Target: small ribosomal subunit protein bS6

Target sequence: MHQYELMVILDPEIDERTVAPSLDKFLNVVRNDGGTIDNVDIWGRRRLAYEINKKSEGIYAVVQLTATGDTTKELDRQLKLSEAVMRTKVLRADEAIAQVAAAQKRADEKAARKAAAAEKTVTEKVGV

Starting minibinder: NPPLPGESRKERIERIRKRRILAFLLRMYRDAGGELSEYLEEYAVHVLNVFDVSYEEFLALAQ

Co-folded model of the target and the binder:
């Protein structure tokens, strides 16, 4: 089995209170095949900066799970059949995600050094 | 994931969510060979929109 990340965009017209139980029912595909649900992060309803498909909102959830590739294919199929699901994508979480996280950490460190250097320069100019 | 100076707990959670989703979208983009289908492009636009990141900014990160 491998680790996967699932991200789901749900129709903003559904009742937000039904999101967790509805998602849990889909995730039973994983549990029934002997996998595990490692984390569920429901972002809730979010406003969009601009309208997409005549909607200015969406409901977002991210799930980390452990399953076989066949199980995630079946989960993806079931989600795409649901009228409540606007968009969905499942990706294998592996070394590539760790490499992207490391690259972001280096970028954050570079930005922090730039900010510190800029702050020092400003301080010298104003005599503080 | 230590907090940044002056960052609230809510701001930290949103920063972590943004980082994770950008990593997800970059992986999706690279897995597609740098050419997203219309479905996945709209998916990416939707998600980036939550964090006020333009598709152009996203493509620059993918370089």
């Amino acid at each position: 089995m491998h680790q996967y990340e699932l991200m789901v965009i749900l129709d903003p017209e559904i009742d937000e209170r039904t999101v967790a139980p509805s998602l849990d029912k889909f995730l039973n595909v994983v549990r029934n095949d002997g996998g595990t649900i490692d984390n569920v992060d429901i972002w809730g309803r979010r406003r969009l900066a601009y309208e997409i498909n005549k909607k200015s909102e969406g409901i977002y959830a991210v799930v980390q799970l452990t399953a076989t590739g066949d199980t995630t294919k079946e989960l993806d199929r079931q989600l795409k059949l649901s009228e409540a699901v606007m968009r969905t994508k499942v990706l294998r979480a592996d070394e590539a995600i760790a490499q992207v996280a490391a690259a972001q950490k280096r970028a954050d460190e570079k930005a922090a050094r730039k900010a510190a250097a800029a702050e020092k320069t400003v301080t010298e100019k104003v005599g503080v | 994931n230590p907090p940044l100076p002056g960052e609230s707990r809510k701001e930290r959670i949103e920063r972590i969510r943004k980082r994770r989703i950008l990593a997800f979208l970059l992986r999706m983009y690279r897995d597609a060979g740098g050419e997203l289908s219309e479905y996945l492009e709209e998916y990416a636009v939707h998600v980036l929109n939550v964090f006020d990141v333009s598709y152009e900014e996203f493509l620059a990160l993918a370089q």

The structures and outcomes described here all come from computational prediction, and none is a measurement.

## Round 1: H46F

The binder's His46, in its second helix, rests against the target's Leu48 and Ile52. With H46F, the design is far less likely to bind, by the model, and the starting sequence remains the incumbent. No reliable complex is predicted, so there are no new contacts to read. The site may need a polar group, which phenylalanine lacks.

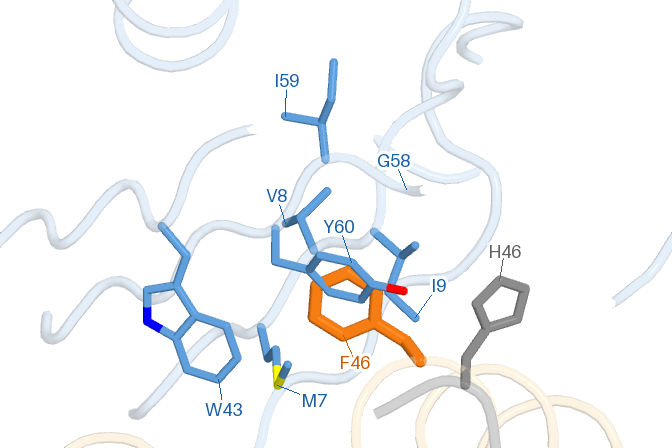
H46F laid onto the earlier pose near target Ile9 and Tyr60, with the old side chain gray, the new one orange and target residues blue. Dashes in these pictures mark polar contacts in a single prediction; the text follows the consensus of the predictions, so the two can differ.

## Round 2: E42H and V45L

In the second helix, E42H replaces a glutamate that forms a salt bridge with target Arg87, and V45L enlarges a valine touching target Tyr50. The model rates the pair far less likely to bind, and both are dropped. It cannot place this variant with confidence. Losing the negative charge is a plausible cause, but the two mutations cannot be separated.

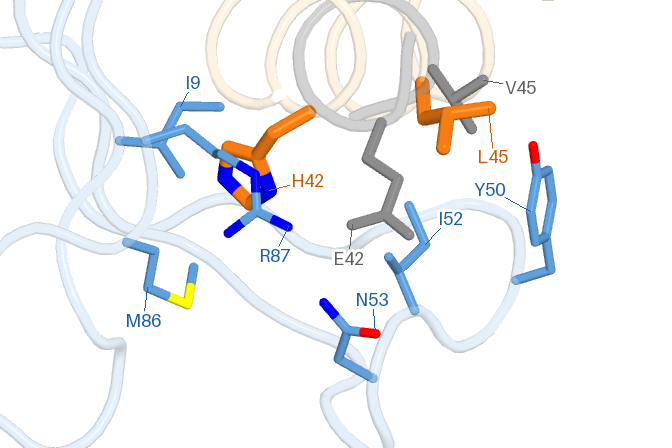
E42H and V45L laid onto the earlier pose, near target Tyr50 and Arg87.

## Round 3: L40D

L40D puts an acid in place of a second-helix leucine that lies against target Lys89. By the model, the variant is far more likely to bind, and it becomes the incumbent. Asp40 keeps the contact and adds a salt bridge, probably giving the lysine's charged tip a partner that leucine cannot supply.

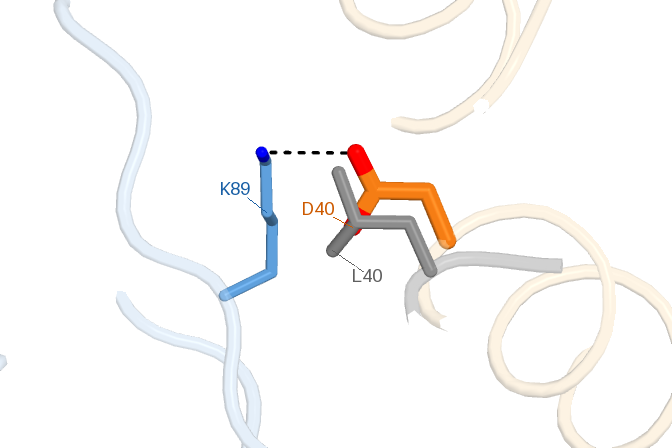
L40D beside target Lys89.

## Round 4: M28Y and Y43L

M28Y changes a first-helix methionine touching target Lys89 and Leu91. Y43L replaces a second-helix tyrosine that meets target Met7, Arg87 and Lys89 and hydrogen-bonds to the Met7 backbone. The predicted likelihood of binding is about the same, so the incumbent stays.

Tyr28 keeps the methionine's partners. Leu43 loses the hydrogen bond and touches target Arg87 and Thr88, while binder Val47 gains target Trp43 and Tyr60. The mutations could each be neutral, or they could cancel.

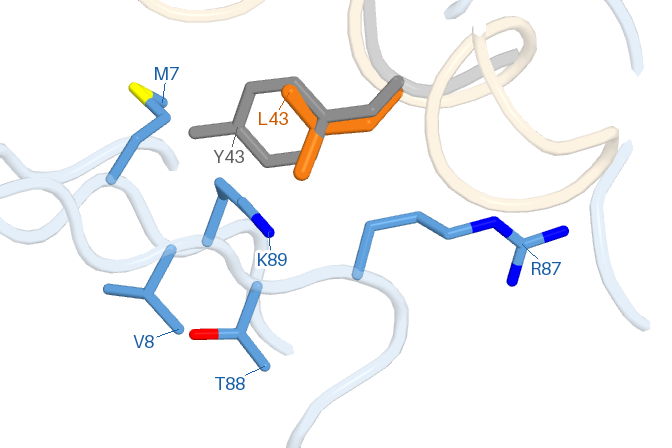
Y43L among target Met7, Arg87, Thr88 and Lys89.

## Round 5: H46W

In the incumbent, His46 touches target Leu48, Ala49, Tyr50 and Ile52 and hydrogen-bonds to the Ala49 backbone. H46W makes binding far less likely, by the model, and is discarded. The tryptophan reaches target Ile9 and Met86 but loses Ala49 and Tyr50. Extra hydrophobic contact seems a poor substitute for the hydrogen bond to this loop.

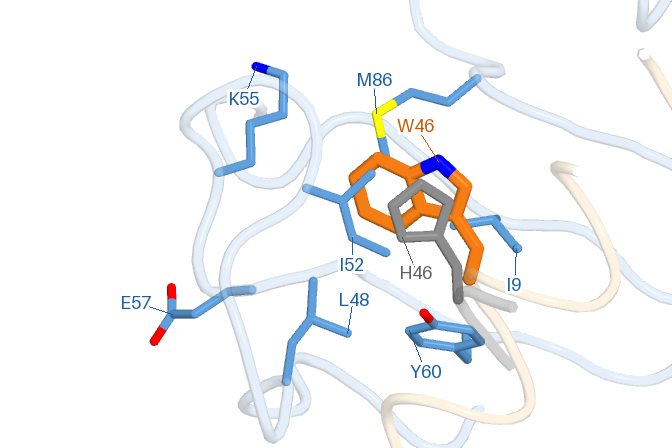
H46W with target Ile9, Leu48, Ile52 and Met86.

## Round 6: R17Y

R17Y replaces a first-helix arginine that forms a salt bridge with target Asp41 and lies on target Trp43, close to the like charge of target Arg46. The model finds the variant far less likely to bind, and Arg17 stays.

Tyr17 hydrogen-bonds to Asp41 but leaves Trp43, and the salt bridge from binder Glu14 to target Arg46 disappears too. Arginine's charge pairing and reach appear to outweigh any nearby repulsion.

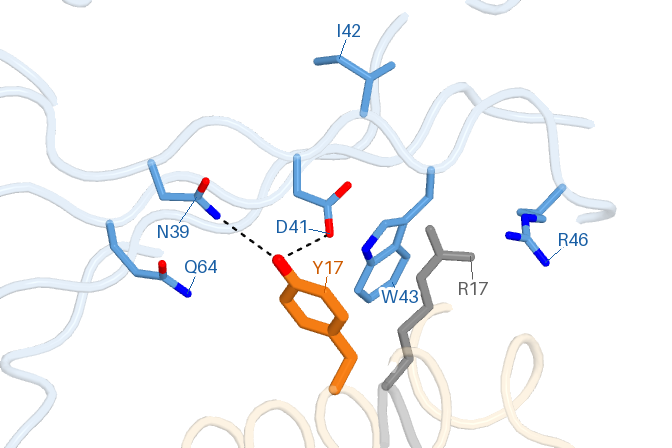
R17Y near target Asp41, Trp43 and Arg46.

## Round 7: R19K and I21A

In the first helix, R19K changes a residue with no lasting target contact, and I21A trims an isoleucine touching target Met7 and Trp43. Together they make the design more likely to bind, by the model, and both pass into the incumbent.

Lys19 also has no stable partner, and Ala21 keeps only Trp43. A smaller side chain may let the helix settle better, but the contacts do not explain the gain, and neither mutation is tested alone.

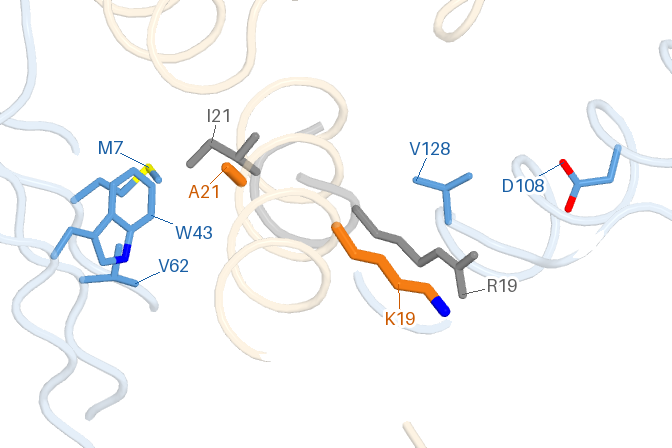
I21A and R19K, with target residues including Met7 and Trp43.

## Round 8: K19F and E42V

K19F alters the unengaged lysine, while E42V removes a glutamate that touches target Tyr50 and pairs with target Arg87. This variant is predicted to be less likely to bind and is set aside. Phe19 finds no partner, and Val42 keeps Tyr50 without the salt bridge. That loss is the likelier cause, although an exposed phenylalanine could contribute.

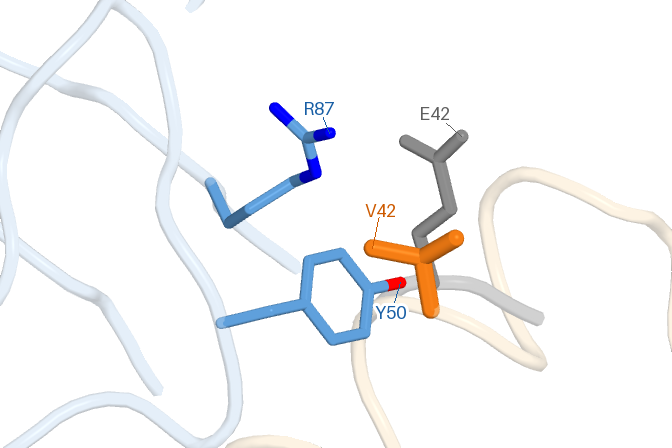
E42V beside target Tyr50 and Arg87.

## Round 9: K19A and F51W

K19A shortens the same lysine, and F51W enlarges a second-helix phenylalanine resting on target Trp43. Binding is less likely, by the model, so neither is kept. Ala19 stays out of the interface, and Trp51 still meets Trp43. These unchanged contacts leave the decline unexplained.

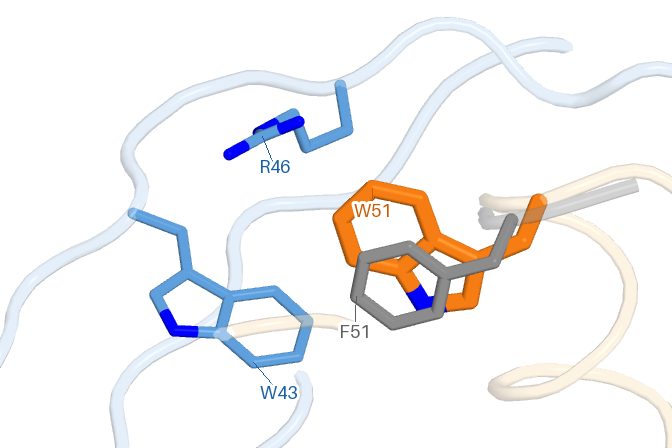
F51W near target Trp43 and Arg46, with the old binder laid onto the new pose.

## Round 10: R27H and H46I

R27H replaces a first-helix arginine lying against target Leu91 and Ala96. H46I removes the histidine bonded to the target's Ala49 backbone. The model judges the result far less likely to bind, and the incumbent holds.

His27 keeps Leu91 and hydrogen-bonds to the backbone of target Arg92. Ile46 loses target Leu48 and Ala49, and binder Asn49 loses its bond to the target's Arg47 backbone. A loosened hold on the loop would fit round 5, though R27H may share the blame.

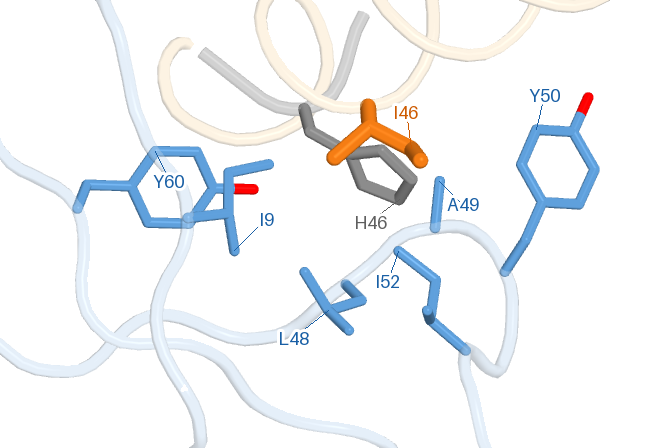
H46I among target Leu48, Ala49, Tyr50, Ile52 and Tyr60.

## Round 11: D40P

D40P substitutes proline for the aspartate paired with target Lys89. The variant is far less likely to bind, by the model, and Asp40 is retained. Pro40 makes no lasting contact with the target. The missing salt bridge probably matters, and proline may also disturb the helix.

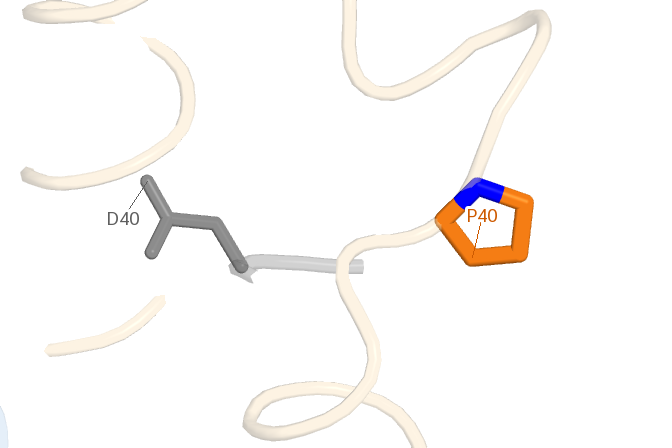
D40P with the old binder laid onto the new pose and no target residue near enough to draw.

## Round 12: Y43L

Y43L now comes alone, replacing a tyrosine that touches target Met7, Arg87, Thr88 and Lys89 and bonds to the Met7 backbone. The model makes this design more likely to bind, and it takes over as incumbent.

Leu43 sits against target Ile9, Arg87 and Lys89. Binder Tyr39, His46 and Val47 gain contacts with target Lys80, Ile9 and Trp43, respectively, suggesting that a compact side chain lets the helix seat more closely. The difference from round 4 could reflect the absence of M28Y or the presence of R19K and I21A.

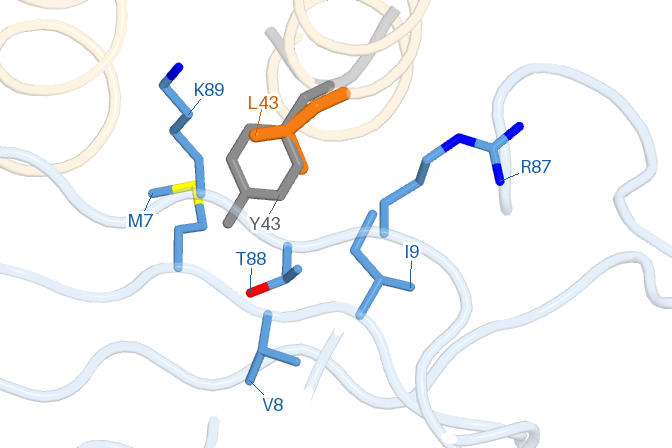
Y43L with target Met7, Ile9, Arg87 and Lys89.

## Round 13: R17W and M28R

R17W removes the arginine that engages target Asp41, Trp43 and the Ile42 backbone. M28R puts a positive charge where methionine touches target Lys89 and Leu91. By the model, binding becomes far less likely, and both are rejected. No dependable pose emerges. Losing the Asp41 salt bridge could be responsible, as could repulsion from Lys89.

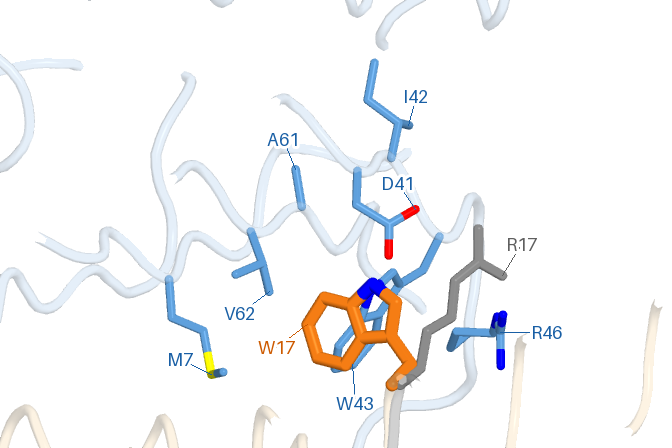
R17W laid onto the earlier pose, near target Asp41, Ile42 and Trp43.

## Round 14: K10A and V45H

K10A changes a first-helix lysine with no stable target partner, and V45H replaces a valine that only grazes target Ala49 and Tyr50. The variant is about as likely to bind as the incumbent, by the model, and is not adopted. Ala10 and His45 are no more engaged than their predecessors, so both positions seem peripheral.

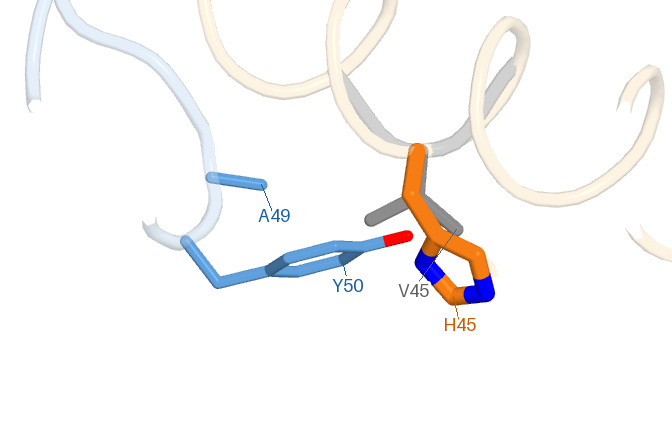
V45H near target Ala49 and Tyr50, with the old binder laid onto the new pose.

## Round 15: N49E

N49E adds a charge where the binder's asparagine touches target Ala49 and hydrogen-bonds to the backbone of target Arg47. The modelled likelihood of binding is essentially unchanged, and Asn49 stays.

Binder Glu49 and Asp52 both form salt bridges with Arg47, while binder Val47 loses target Trp43. The new pairs may be too exposed to water to add much, or the lost packing may offset them.

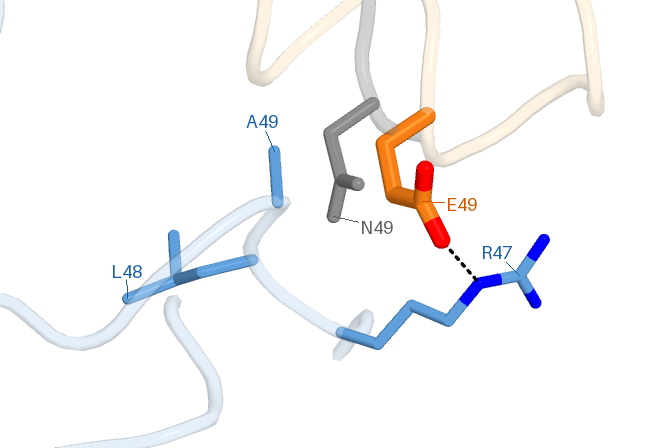
N49E beside target Arg47, Leu48 and Ala49.

## Round 16: H46N

H46N shrinks the histidine that touches target Ile9, Leu48, Ala49, Tyr50 and Ile52. The model finds the two designs about equally likely to bind, so the incumbent keeps His46.

Asn46 packs only against Leu48, yet preserves the hydrogen bond to the Ala49 backbone and the one from its own backbone to target Tyr60. Since tryptophan in round 5 also keeps the Tyr60 bond, the Ala49 bond looks like the deciding feature.

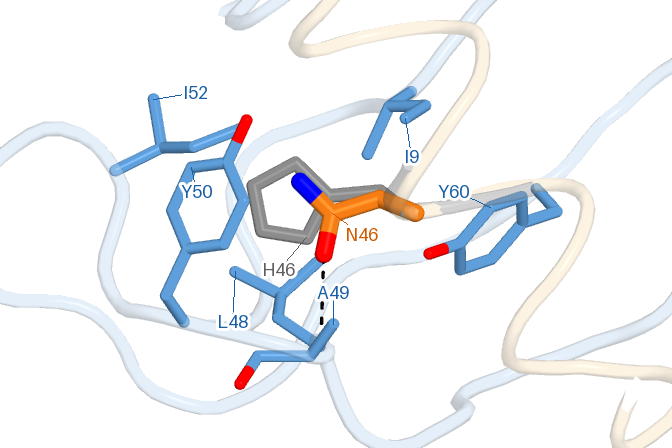
H46N near target Leu48, Ala49 and Tyr60, with the old binder laid onto the new pose.

## Round 17: R17I and L43E

R17I replaces the arginine engaging target Asp41, Ile42 and Trp43, and L43E puts an acid where leucine meets target Ile9, Arg87 and Lys89. The pair is far less likely to bind, by the model, and is dropped.

Ile17 keeps only Trp43, and Glu43 loses Ile9 without forming a salt bridge to either basic neighbor. The binder shifts, and its His46 loses the bond to target Ala49. Either the missing arginine or a charge in a partly hydrophobic site could explain this.

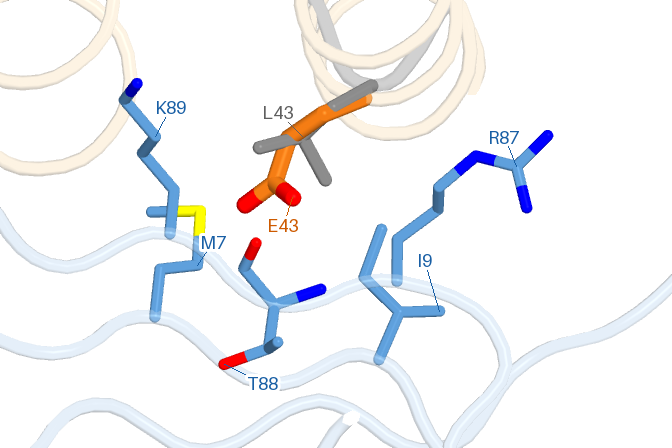
L43E among target Ile9, Arg87 and Lys89.

## The final design

The best design is the incumbent from round 12, carrying R19K, I21A, L40D and Y43L. By the model, it is far more likely to bind than the starting minibinder, and its interface is predicted with confidence.

Final sequence: NPPLPGESRKERIERIRKKRALAFLLRMYRDAGGELSEYDEELAVHVLNVFDVSYEEFLALAQ

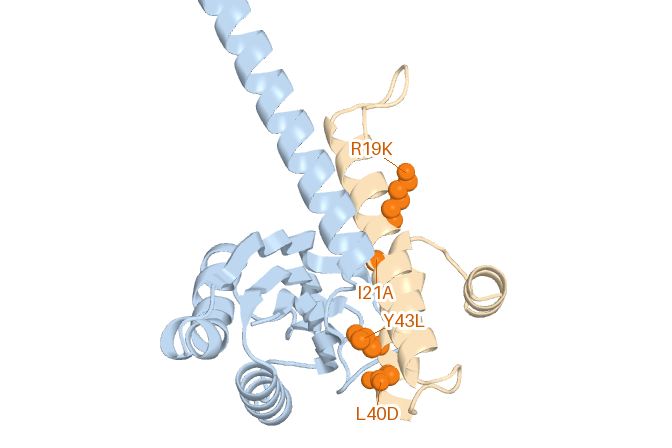
The whole final complex, with the target pale blue, the binder pale orange and side chains that differ from the start as orange spheres.

## What bS6 wants from a binder

The predictions favor three polar anchors on the binder. Position 40 suits an aspartate paired with target Lys89, and position 17 an arginine reaching target Asp41 and Trp43. Position 46 suits histidine or asparagine, either of which can hydrogen-bond to the target's Ala49 backbone. Binder Glu42, opposite target Arg87, also seems worth keeping, though it is only changed alongside other mutations.

Between the anchors, the predictions favor compact nonpolar side chains: leucine at binder position 43 and, less certainly, alanine at 21. Binder Phe24, Val47, Val50 and Phe51 cover the target's hydrophobic surface around Met7, Trp43, Tyr60 and Leu91, although the first three are never varied.

The predictions argue against hydrophobic replacements for the anchors and against proline at binder position 40. They give little reason to pursue extra contacts for their own sake, since new salt bridges to target Arg47 leave the modelled likelihood of binding about where it is.